# Reshaping a nanobody against a Bacillales acetyltransferase

Our starting design is a nanobody (VHH) that sits across two helical and loop-rich patches of an acetyltransferase from Bacillales, reaching the strands between them.

Target sequence: MSVIEKEFNVRDLRYIIRSANEKDAQSLSEVRVQIDGETENMDREKGEAYIDESGFKQLIKEDIERAHNLFLVCEIKGSIVGFSRCEGKLLKREFHKAEFGVCVLKDYWGYGIGTNLLKETIKWADSTEIKKITLNVLETNEKAIMLYKTMVLKKKEY

Starting nanobody: EVQLVESGGGLVQAGGSLRLSCAASGFDISKNNMYWYRQAPGKEREWVAAITLKGSTNYADSVKGRFTISRDNSKNTVYLQMNSLKPEDTAVYYCNVLIRRKDEPLKDYWGQGTQVTVSS

Structure prediction before any mutation:
């Protein structure tokens, strides 16, 4: 699924949150490698999959096509500095559940990027069958997100 | 102290080429994303190009296929090769970096700019 681009201005840092597209794949692979080098206490185990450019292209294509997936990027000055994925379940009876992961480059912490990636994901999820989002704090370094492993959607309106 | 000094601007006929240089000091360009911006008279400063610390590049739609950003880490210098210039490319061109110094907020640093004028 895709969302409309949104601009933020937090403590005089302007950034854009938007849906990923396939042209972002190379930048995303570079951001992932840089985040790996920044984190001493990573939650990835030995043998956990490295995602290269072609891997990101495939993930982006799949997430655009799936009704319960959303892949967002945070862009500053034409450069990606963070991203998030909301990944829904494959089985219809489980469509009310999703998992959320987020990564933000360390130099860009303290500007609410991870929080705003999550807020935009929740706003989108309100328009879907998703009722519960579990936070994977593995790849974010913002304290508010890293302390939570599960987040329940606050409302479903009809 | 972070300093950026642009050079290589000038007057050129439409269809011509220029190469801008940005000499950086006080930080290592190889560890930072680097940017070019431009400002035409009476307009807001606009983003033109980016190069990441890994060498990936991105461009504004208005310059794609005509402009190329590059760098030479050994000279701590960023370049903008501008080909097939159009009168609408007339602007002051600025080099830029966004850096977080130890225990400080992210801050934009700008050069003084170099004038590019494209005559029809």
């Amino acid at each position: 699924m895709s969302v409309i681009e949104k601009e933020f201005n937090v403590r005089d840092l302007r950034y854009i949150i938007r849906s990923a597209n396939e042209k972002d794949a190379q930048s995303l692979s570079e951001v992932r490698v840089q985040i790996d080098g920044e984190t001493e206490n990573m939650d990835r185990e030995k043998g956990e999959a490295y995602i290269d450019e072609s891997g990101f292209k495939q993930l982006i294509k799949e997430d655009i096509e799936r009704a319960h997936n959303l892949f967002l990027v945070c862009e500053i000055k034409g450069s990606i500095v963070g991203f998030s994925r909301c990944e829904g379940k494959l089985l219809k009876r489980e469509f009310h559940k999703a998992e959320f992961g987020v990564c933000v480059l360390k130099d860009y912490w303290g500007y609410g990027i991870g929080t705003n990636l999550l807020k935009e994901t929740i706003k989108w999820a309100d328009s879907t069958e998703i009722k519960k989002i579990t936070l994977n704090v593995l790849e974010t370094n913002e304290k508010a997100i890293m302390l939570y492993k599960t987040m329940v959607l606050k409302k479903k309106e009809y | 102290e972070v300093q950026l000094v642009e050079s290589g601007g000038g007057l050129v006929q439409a269809g011509g080429s220029l190469r801008l240089s940005c000499a950086a000091s006080g930080f290592d360009i190889s560890k930072n994303n680097m940017y070019w911006y431009r400002q035409a008279p009476g307009k807001e400063r606009e983003w033109v190009a980016a190069i990441t610390l890994k060498g990936s590049t991105n461009y504004a739609d208005s310059v794609k296929g005509r402009f190329t950003i590059s760098r030479d880490n050994s000279k701590n210098t960023v370049y903008l090769q501008m080909n097939s210039l159009k009168p609408e490319d007339t602007a002051v061109y600025y080099c830029n970096v966004l850096i977080r110094r130890k225990d400080e907020p992210l801050k934009d640093y700008w050069g003084q700019g170099t004038q590019v004028t494209v005559s029809s």

Numbering runs sequentially along each chain, with no antibody scheme. All structures and binding changes here are computed predictions, unconfirmed by measurement.

The binder's Tyr35, Tyr37, Trp47, Asn96, Leu98 and Asp108 surround target Lys77, in a loop. CDR2 meets the target helix bearing Glu30, while CDR3 reaches the target loop from Asp107 to Tyr111. Each design modifies the best one so far, called the parent.

## Design 1

Binder Thr52, in CDR2, hydrogen-bonds to target Glu30, and Leu98, in CDR3, rests against target Lys77. Do alanine in place of Thr52 and arginine in place of Leu98 damage binding?

Result: They do; predicted binding suffers greatly, and no reliable pose emerges. Arginine may repel the lysine, though the two substitutions are not tested apart.

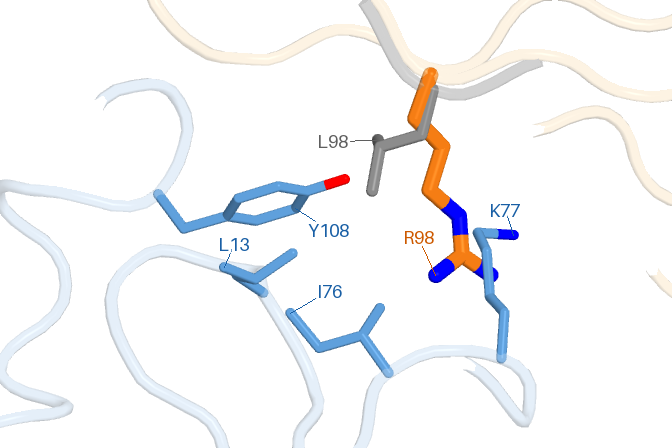
Arginine in place of Leu98, overlaid on the parent's pose near target Ile76 and Lys77, with the old side chain gray, the new one orange and target residues blue. Each close-up shows one of several predicted models, with close polar atoms joined by dashes; some don't hold up in repeat predictions, and the text doesn't count them.

## Design 2

Binder Tyr35, in CDR1, lies against target Lys77, and Asp108, in CDR3, forms a salt bridge with it. Does phenylalanine in place of each make a better or a worse binder?

Result: A far worse one, by prediction, with no dependable placement. Losing the lysine's charge partner is a plausible cause, but the missing tyrosine hydroxyl may also matter.

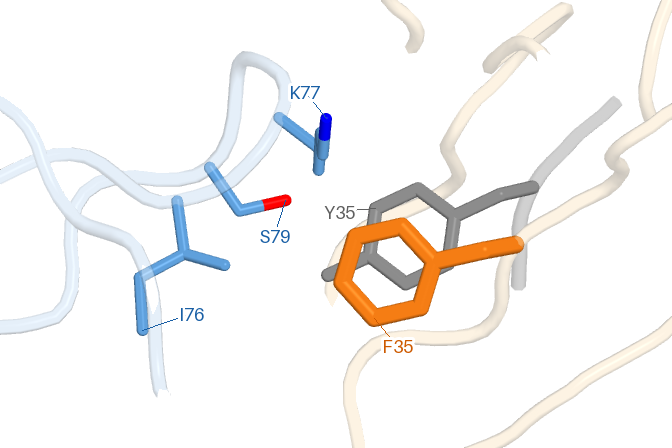
Phenylalanine in place of Tyr35, beside target Ile76, Lys77 and Ser79.

## Design 3

Binder Leu53, in CDR2, grazes target Gln34, and Pro105, in CDR3, grazes target Tyr111. With valine in place of Leu53 and asparagine in place of Pro105, would binding get stronger?

Result: Yes, it is predicted to strengthen, and this becomes the parent. Val53 makes no consistent contact, and Asn105 only brushes target Arg11 and Tyr111. These contacts do not explain the gain.

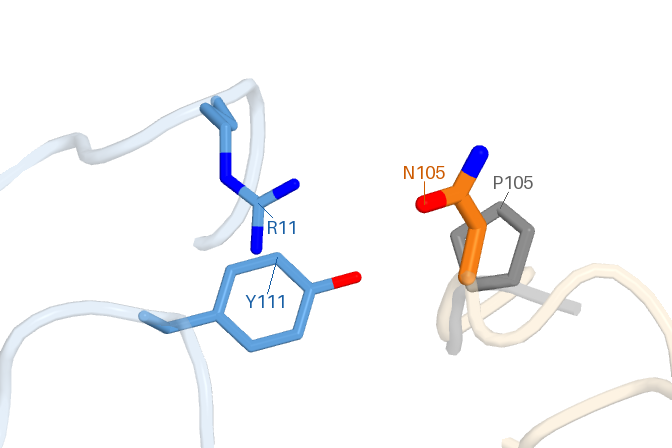
Asparagine in place of Pro105, near target Arg11 and Tyr111.

## Design 4

In this parent, Thr52 only skims target Glu30 and Ser79, while Asn96, in CDR3, hydrogen-bonds to target Lys77. Do tyrosine in place of Thr52 and glutamate in place of Asn96 harm binding?

Result: They do; modelled binding falls sharply and the pose becomes uncertain. Glutamate complements lysine in charge, but either enlarged side chain may crowd the interface.

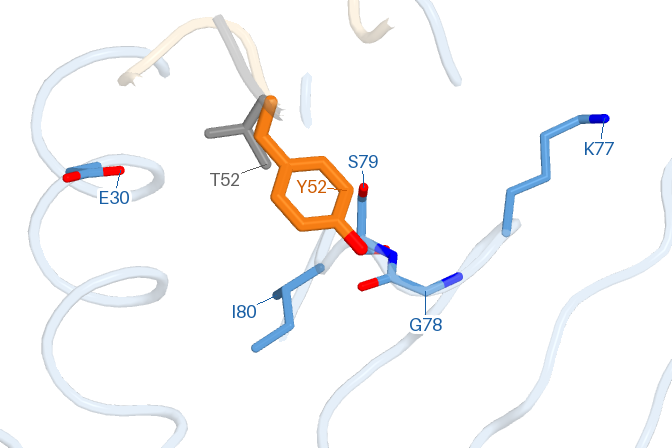
Tyrosine in place of Thr52, overlaid on the parent's pose near target Glu30 and Ser79.

## Design 5

Binder Tyr35 still flanks target Lys77. Is the nanobody better or worse with tryptophan in place of Tyr35?

Result: Much worse in the prediction, with no convincing pose. Tryptophan is also aromatic, so its larger double ring probably fits this space poorly.

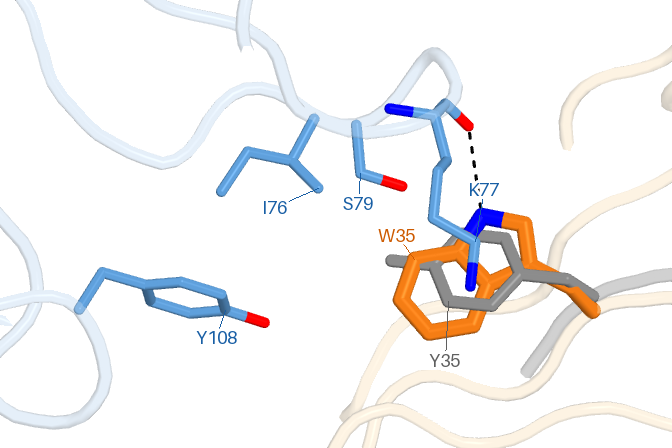
Tryptophan in place of Tyr35, near target Lys77 and Tyr108.

## Design 6

If the binder carried glutamate in place of Tyr35, a negative charge where the ring meets target Lys77, would binding strengthen?

Result: No, it is expected to weaken greatly, and no trustworthy complex forms. Charge apparently cannot replace a well-fitted ring against the lysine's hydrocarbon stem.

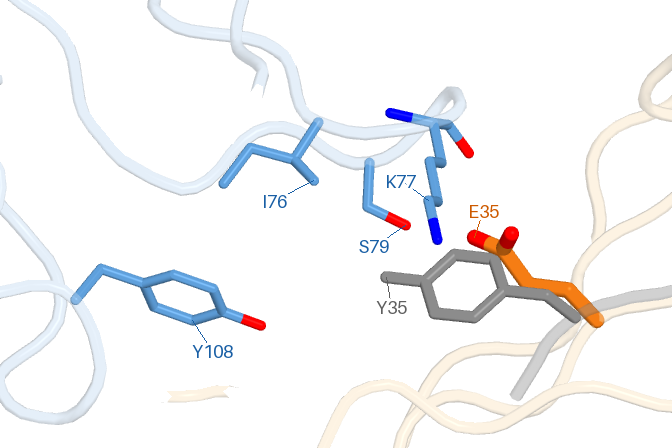
Glutamate in place of Tyr35, near target Ile76 and Lys77.

## Design 7

Binder Asn33, in CDR1, lightly contacts target Ser79 and Tyr108. Binder Leu106, in CDR3, nestles against target Leu13, Tyr108 and Tyr111, with a backbone hydrogen bond to the last. Does tyrosine in place of both Asn33 and Leu106 damage binding?

Result: It does; computed binding drops steeply, without a settled pose. Leucine seems well matched to its hydrophobic niche, although either new ring could be the obstacle.

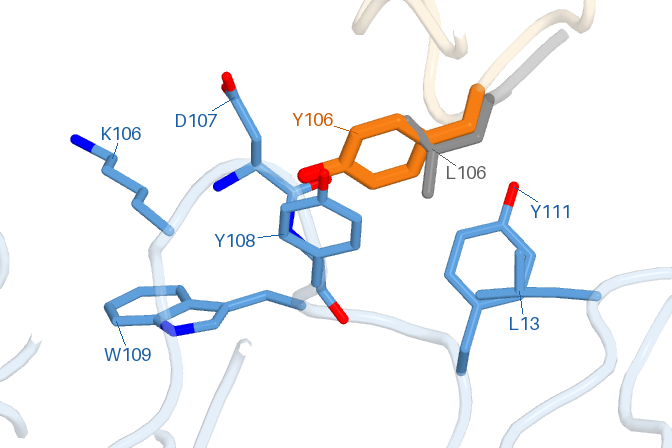
Tyrosine in place of Leu106, overlaid on the parent's pose near target Leu13, Tyr108 and Tyr111.

## Design 8

Does aspartate in place of Tyr35, a short acid for the ring beside target Lys77, make a better or a worse binder?

Result: A far worse predicted binder, which cannot be placed reliably. Like glutamate and tryptophan, aspartate presumably fails to reproduce tyrosine's fit.

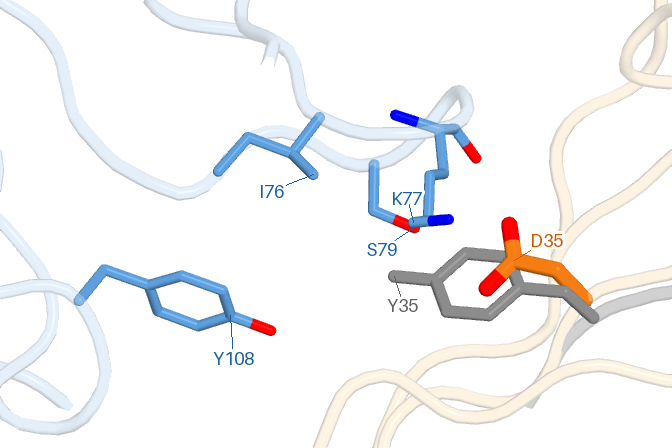
Aspartate in place of Tyr35, near target Lys77 and Ser79.

## Design 9

Binder Arg100, in CDR3, hydrogen-bonds to the backbone of target Asp107 and Trp109. Would glutamate in place of Arg100 strengthen binding?

Result: No, predicted binding weakens severely, and the pose is in doubt. Glutamate cannot donate hydrogen bonds to backbone carbonyls as arginine does, and target Asp107 may repel it.

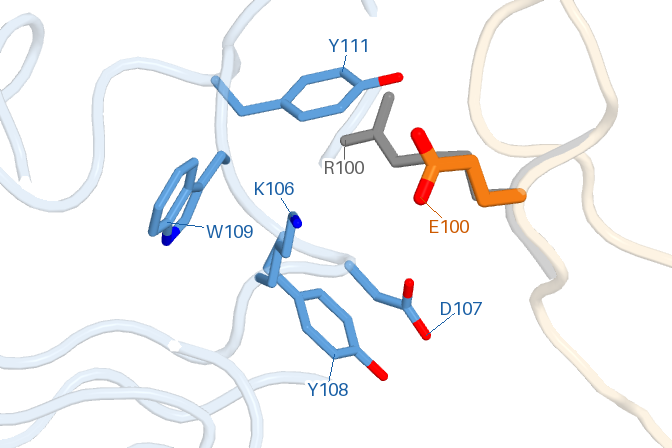
Glutamate in place of Arg100, overlaid on the parent's pose near target Asp107 and Trp109.

## Design 10

Binder Lys54, in CDR2, leans against Glu30 on the target helix. Does leucine in place of Lys54 damage binding?

Result: It doesn't; predicted binding improves, and this is the new parent. Leu54 contacts both target Glu30 and Val33, and binder Ser56 gains a backbone hydrogen bond to Glu30. Hydrophobic contact with the helix appears more useful here than a positive charge.

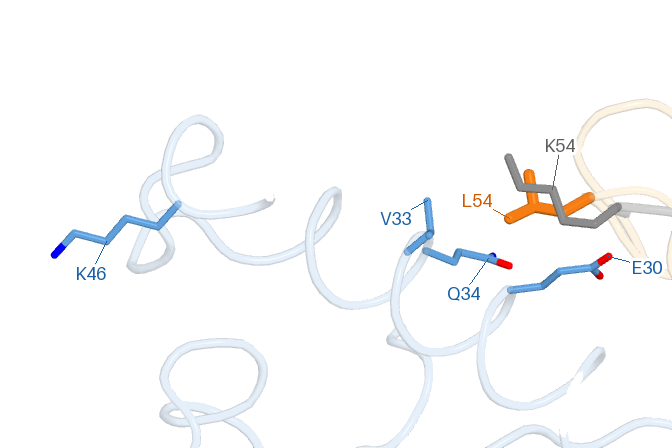
Leucine in place of Lys54, near target Glu30 and Val33.

## Design 11

Binder Tyr35 presses on target Lys77, and Asp108 pairs with its charge. Do aspartate in place of Tyr35 and tyrosine in place of Asp108 make a better or a worse binder?

Result: A much worse one, as modelled. Asp35 hardly reaches the lysine, and the new tyrosine merely skims target Asp12, Leu13, Arg14 and Ile76. Binder Tyr37 and Asn96 lose their hydrogen bonds to the lysine, and Ser56 its backbone bond to target Glu30. Added packing by binder Tyr37 and Leu98 does not compensate, suggesting that the ring and the acid are not interchangeable.

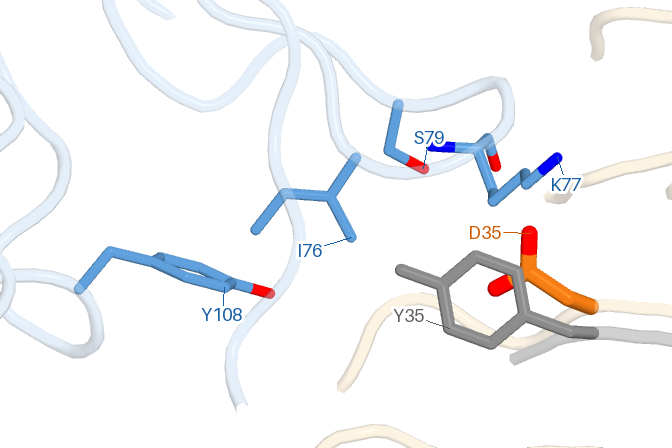
Aspartate in place of Tyr35, beside target Ile76 and Lys77.

## Design 12

Binder Asn32, in CDR1, has no lasting target contact, while Thr52 hydrogen-bonds to target Glu30 in this parent. With tyrosine in place of Asn32 and alanine in place of Thr52, would binding get stronger?

Result: Yes, the prediction is stronger, and both substitutions carry forward. Tyr32 brushes target Asp107 and Ala52 brushes target Glu30, too little to explain the gain or credit either. The threonine's hydrogen bond seems dispensable, which points to Arg98 as the likelier problem in design 1.

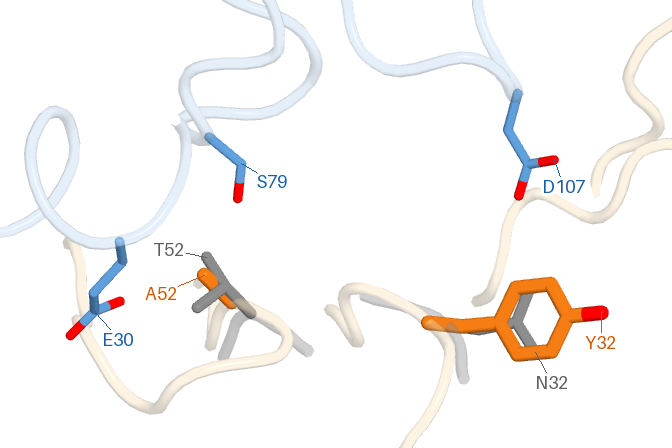
Alanine in place of Thr52 and tyrosine in place of Asn32, with target Glu30, Ser79 and Asp107.

## Design 13

Binder Ser56, in CDR2, sits against target Ser27 and hydrogen-bonds to it and to Glu30. Binder Asn96 hydrogen-bonds to target Lys77. Do lysine in place of Ser56 and valine in place of Asn96 hurt binding?

Result: They do; binding is predicted to suffer heavily, with no credible pose. Lysine may be too long for serine's spot, and valine's side chain cannot hydrogen-bond. Either could be responsible.

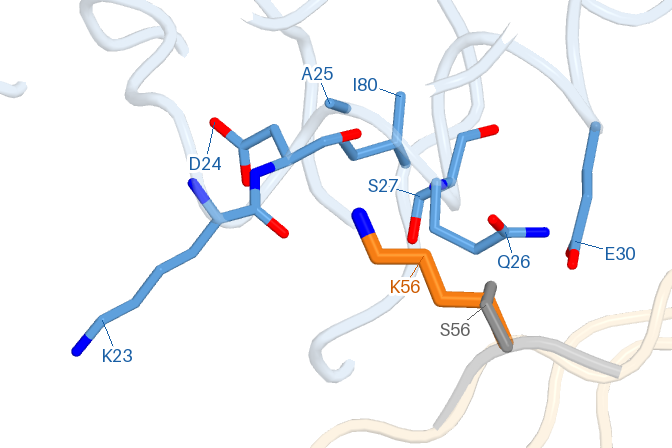
Lysine in place of Ser56, overlaid on the parent's pose near target Ser27 and Glu30.

## Design 14

Binder Asn33 lightly touches target Ser79, Val81 and Tyr108, and Asn96 bonds to target Lys77. Is the binder better or worse with glutamine in place of each?

Result: Far worse by computation, and its placement is unresolved. Both amides survive but extend one carbon further, so reach probably matters at one or both positions.

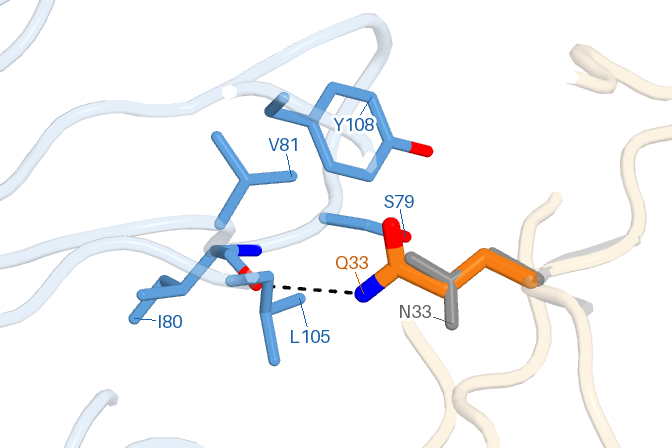
Glutamine in place of Asn33, near target Ser79, Val81 and Tyr108.

## Design 15

Binder Leu54 lies on target Glu30 and Val33, and Asp108 keeps its salt bridge to target Lys77. Would lysine in place of Leu54 and tryptophan in place of Asp108 strengthen binding?

Result: No, modelled binding weakens drastically, leaving no dependable pose. Earlier parents docked with Lys54, so suspicion falls mainly on the bulky, uncharged tryptophan.

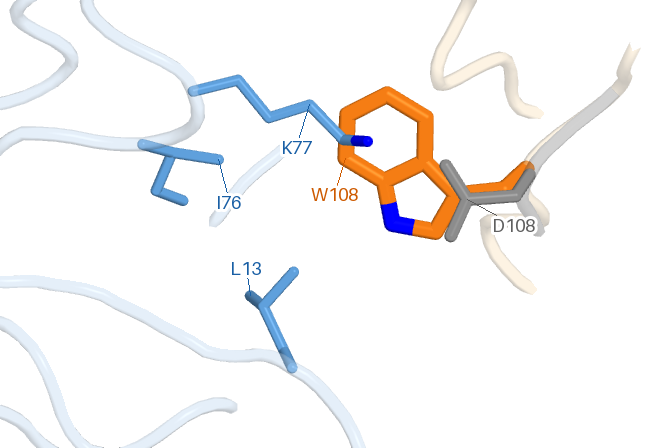
Tryptophan in place of Asp108, overlaid on the parent's pose near target Leu13, Ile76 and Lys77.

## Design 16

Binder Gly55, in CDR2, just touches target Glu30. Does proline in place of Gly55 damage binding?

Result: It does; predicted binding declines, though less than in the other setbacks. Pro55 keeps the same faint contact, so the cost may come from restricting the loop's backbone.

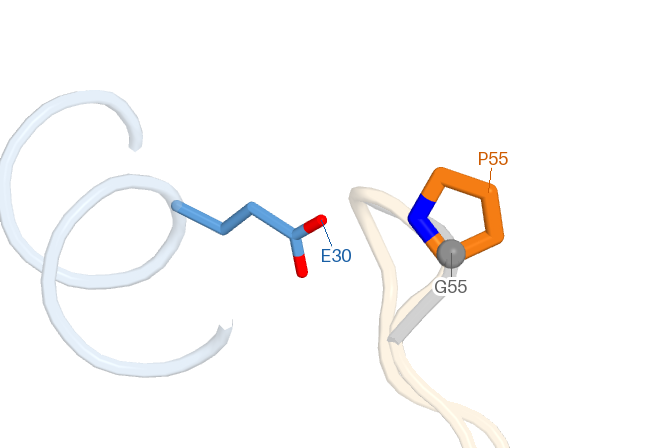
Proline in place of Gly55, beside target Glu30.

## Design 17

Binder Ser56 hydrogen-bonds to target Ser27 and Glu30, and Asp108 pairs with target Lys77. Do aspartate in place of Ser56 and glutamate in place of Asp108 make a better or a worse binder?

Result: A far worse one is predicted, with no secure pose. Asp56 may repel target Glu30, or the longer Glu108 may misalign the salt bridge.

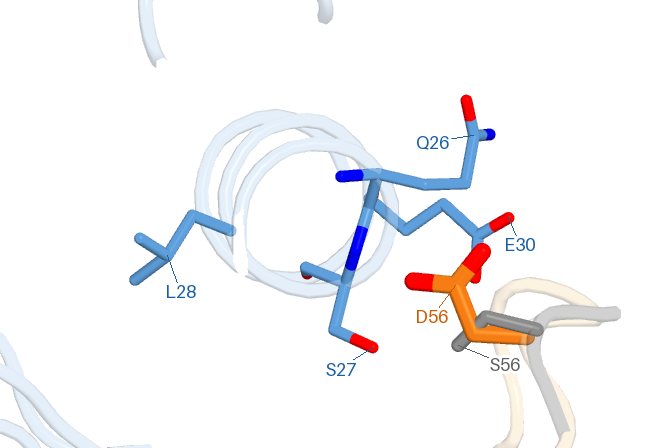
Aspartate in place of Ser56, overlaid on the parent's pose near target Ser27 and Glu30.

## The overall best

Design 12 is the best, with a confidently modelled interface and far better predicted binding than the start.

Final nanobody: EVQLVESGGGLVQAGGSLRLSCAASGFDISKYNMYWYRQAPGKEREWVAAIAVLGSTNYADSVKGRFTISRDNSKNTVYLQMNSLKPEDTAVYYCNVLIRRKDENLKDYWGQGTQVTVSS

It carries Tyr32, Ala52, Val53, Leu54 and Asn105. In its model, Val53 rests against target Gln34, and Asn105 hydrogen-bonds to target Arg11.

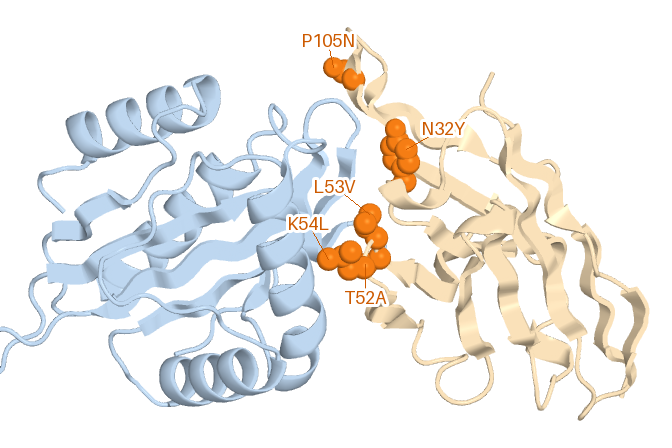
The final complex, with the target pale blue, the binder pale orange and side chains that differ from the start as orange spheres.

## What this target wants

The predictions favor a close-fitting enclosure for target Lys77: binder Tyr35, Trp47 and Leu98 for packing, Tyr37 and Asn96 for hydrogen bonds, and Asp108 for the salt bridge. Tyr35 tolerates none of the single replacements tried. Evidence for Asn96, Leu98 and Asp108 comes only from paired substitutions, and Tyr37 and Trp47 are untested.

On the binder's CDR3, they favor a hydrogen-bond donor, Arg100, toward the target backbone, and probably a compact hydrophobic Leu106. Against the target helix, they favor hydrophobic Leu54, flexible Gly55 and probably small, polar Ser56.

The predicted gains come from the rim of the interface. The modelling argues against acids at binder positions 35 and 100, proline at 55, and added bulk or new charges around the target's lysine.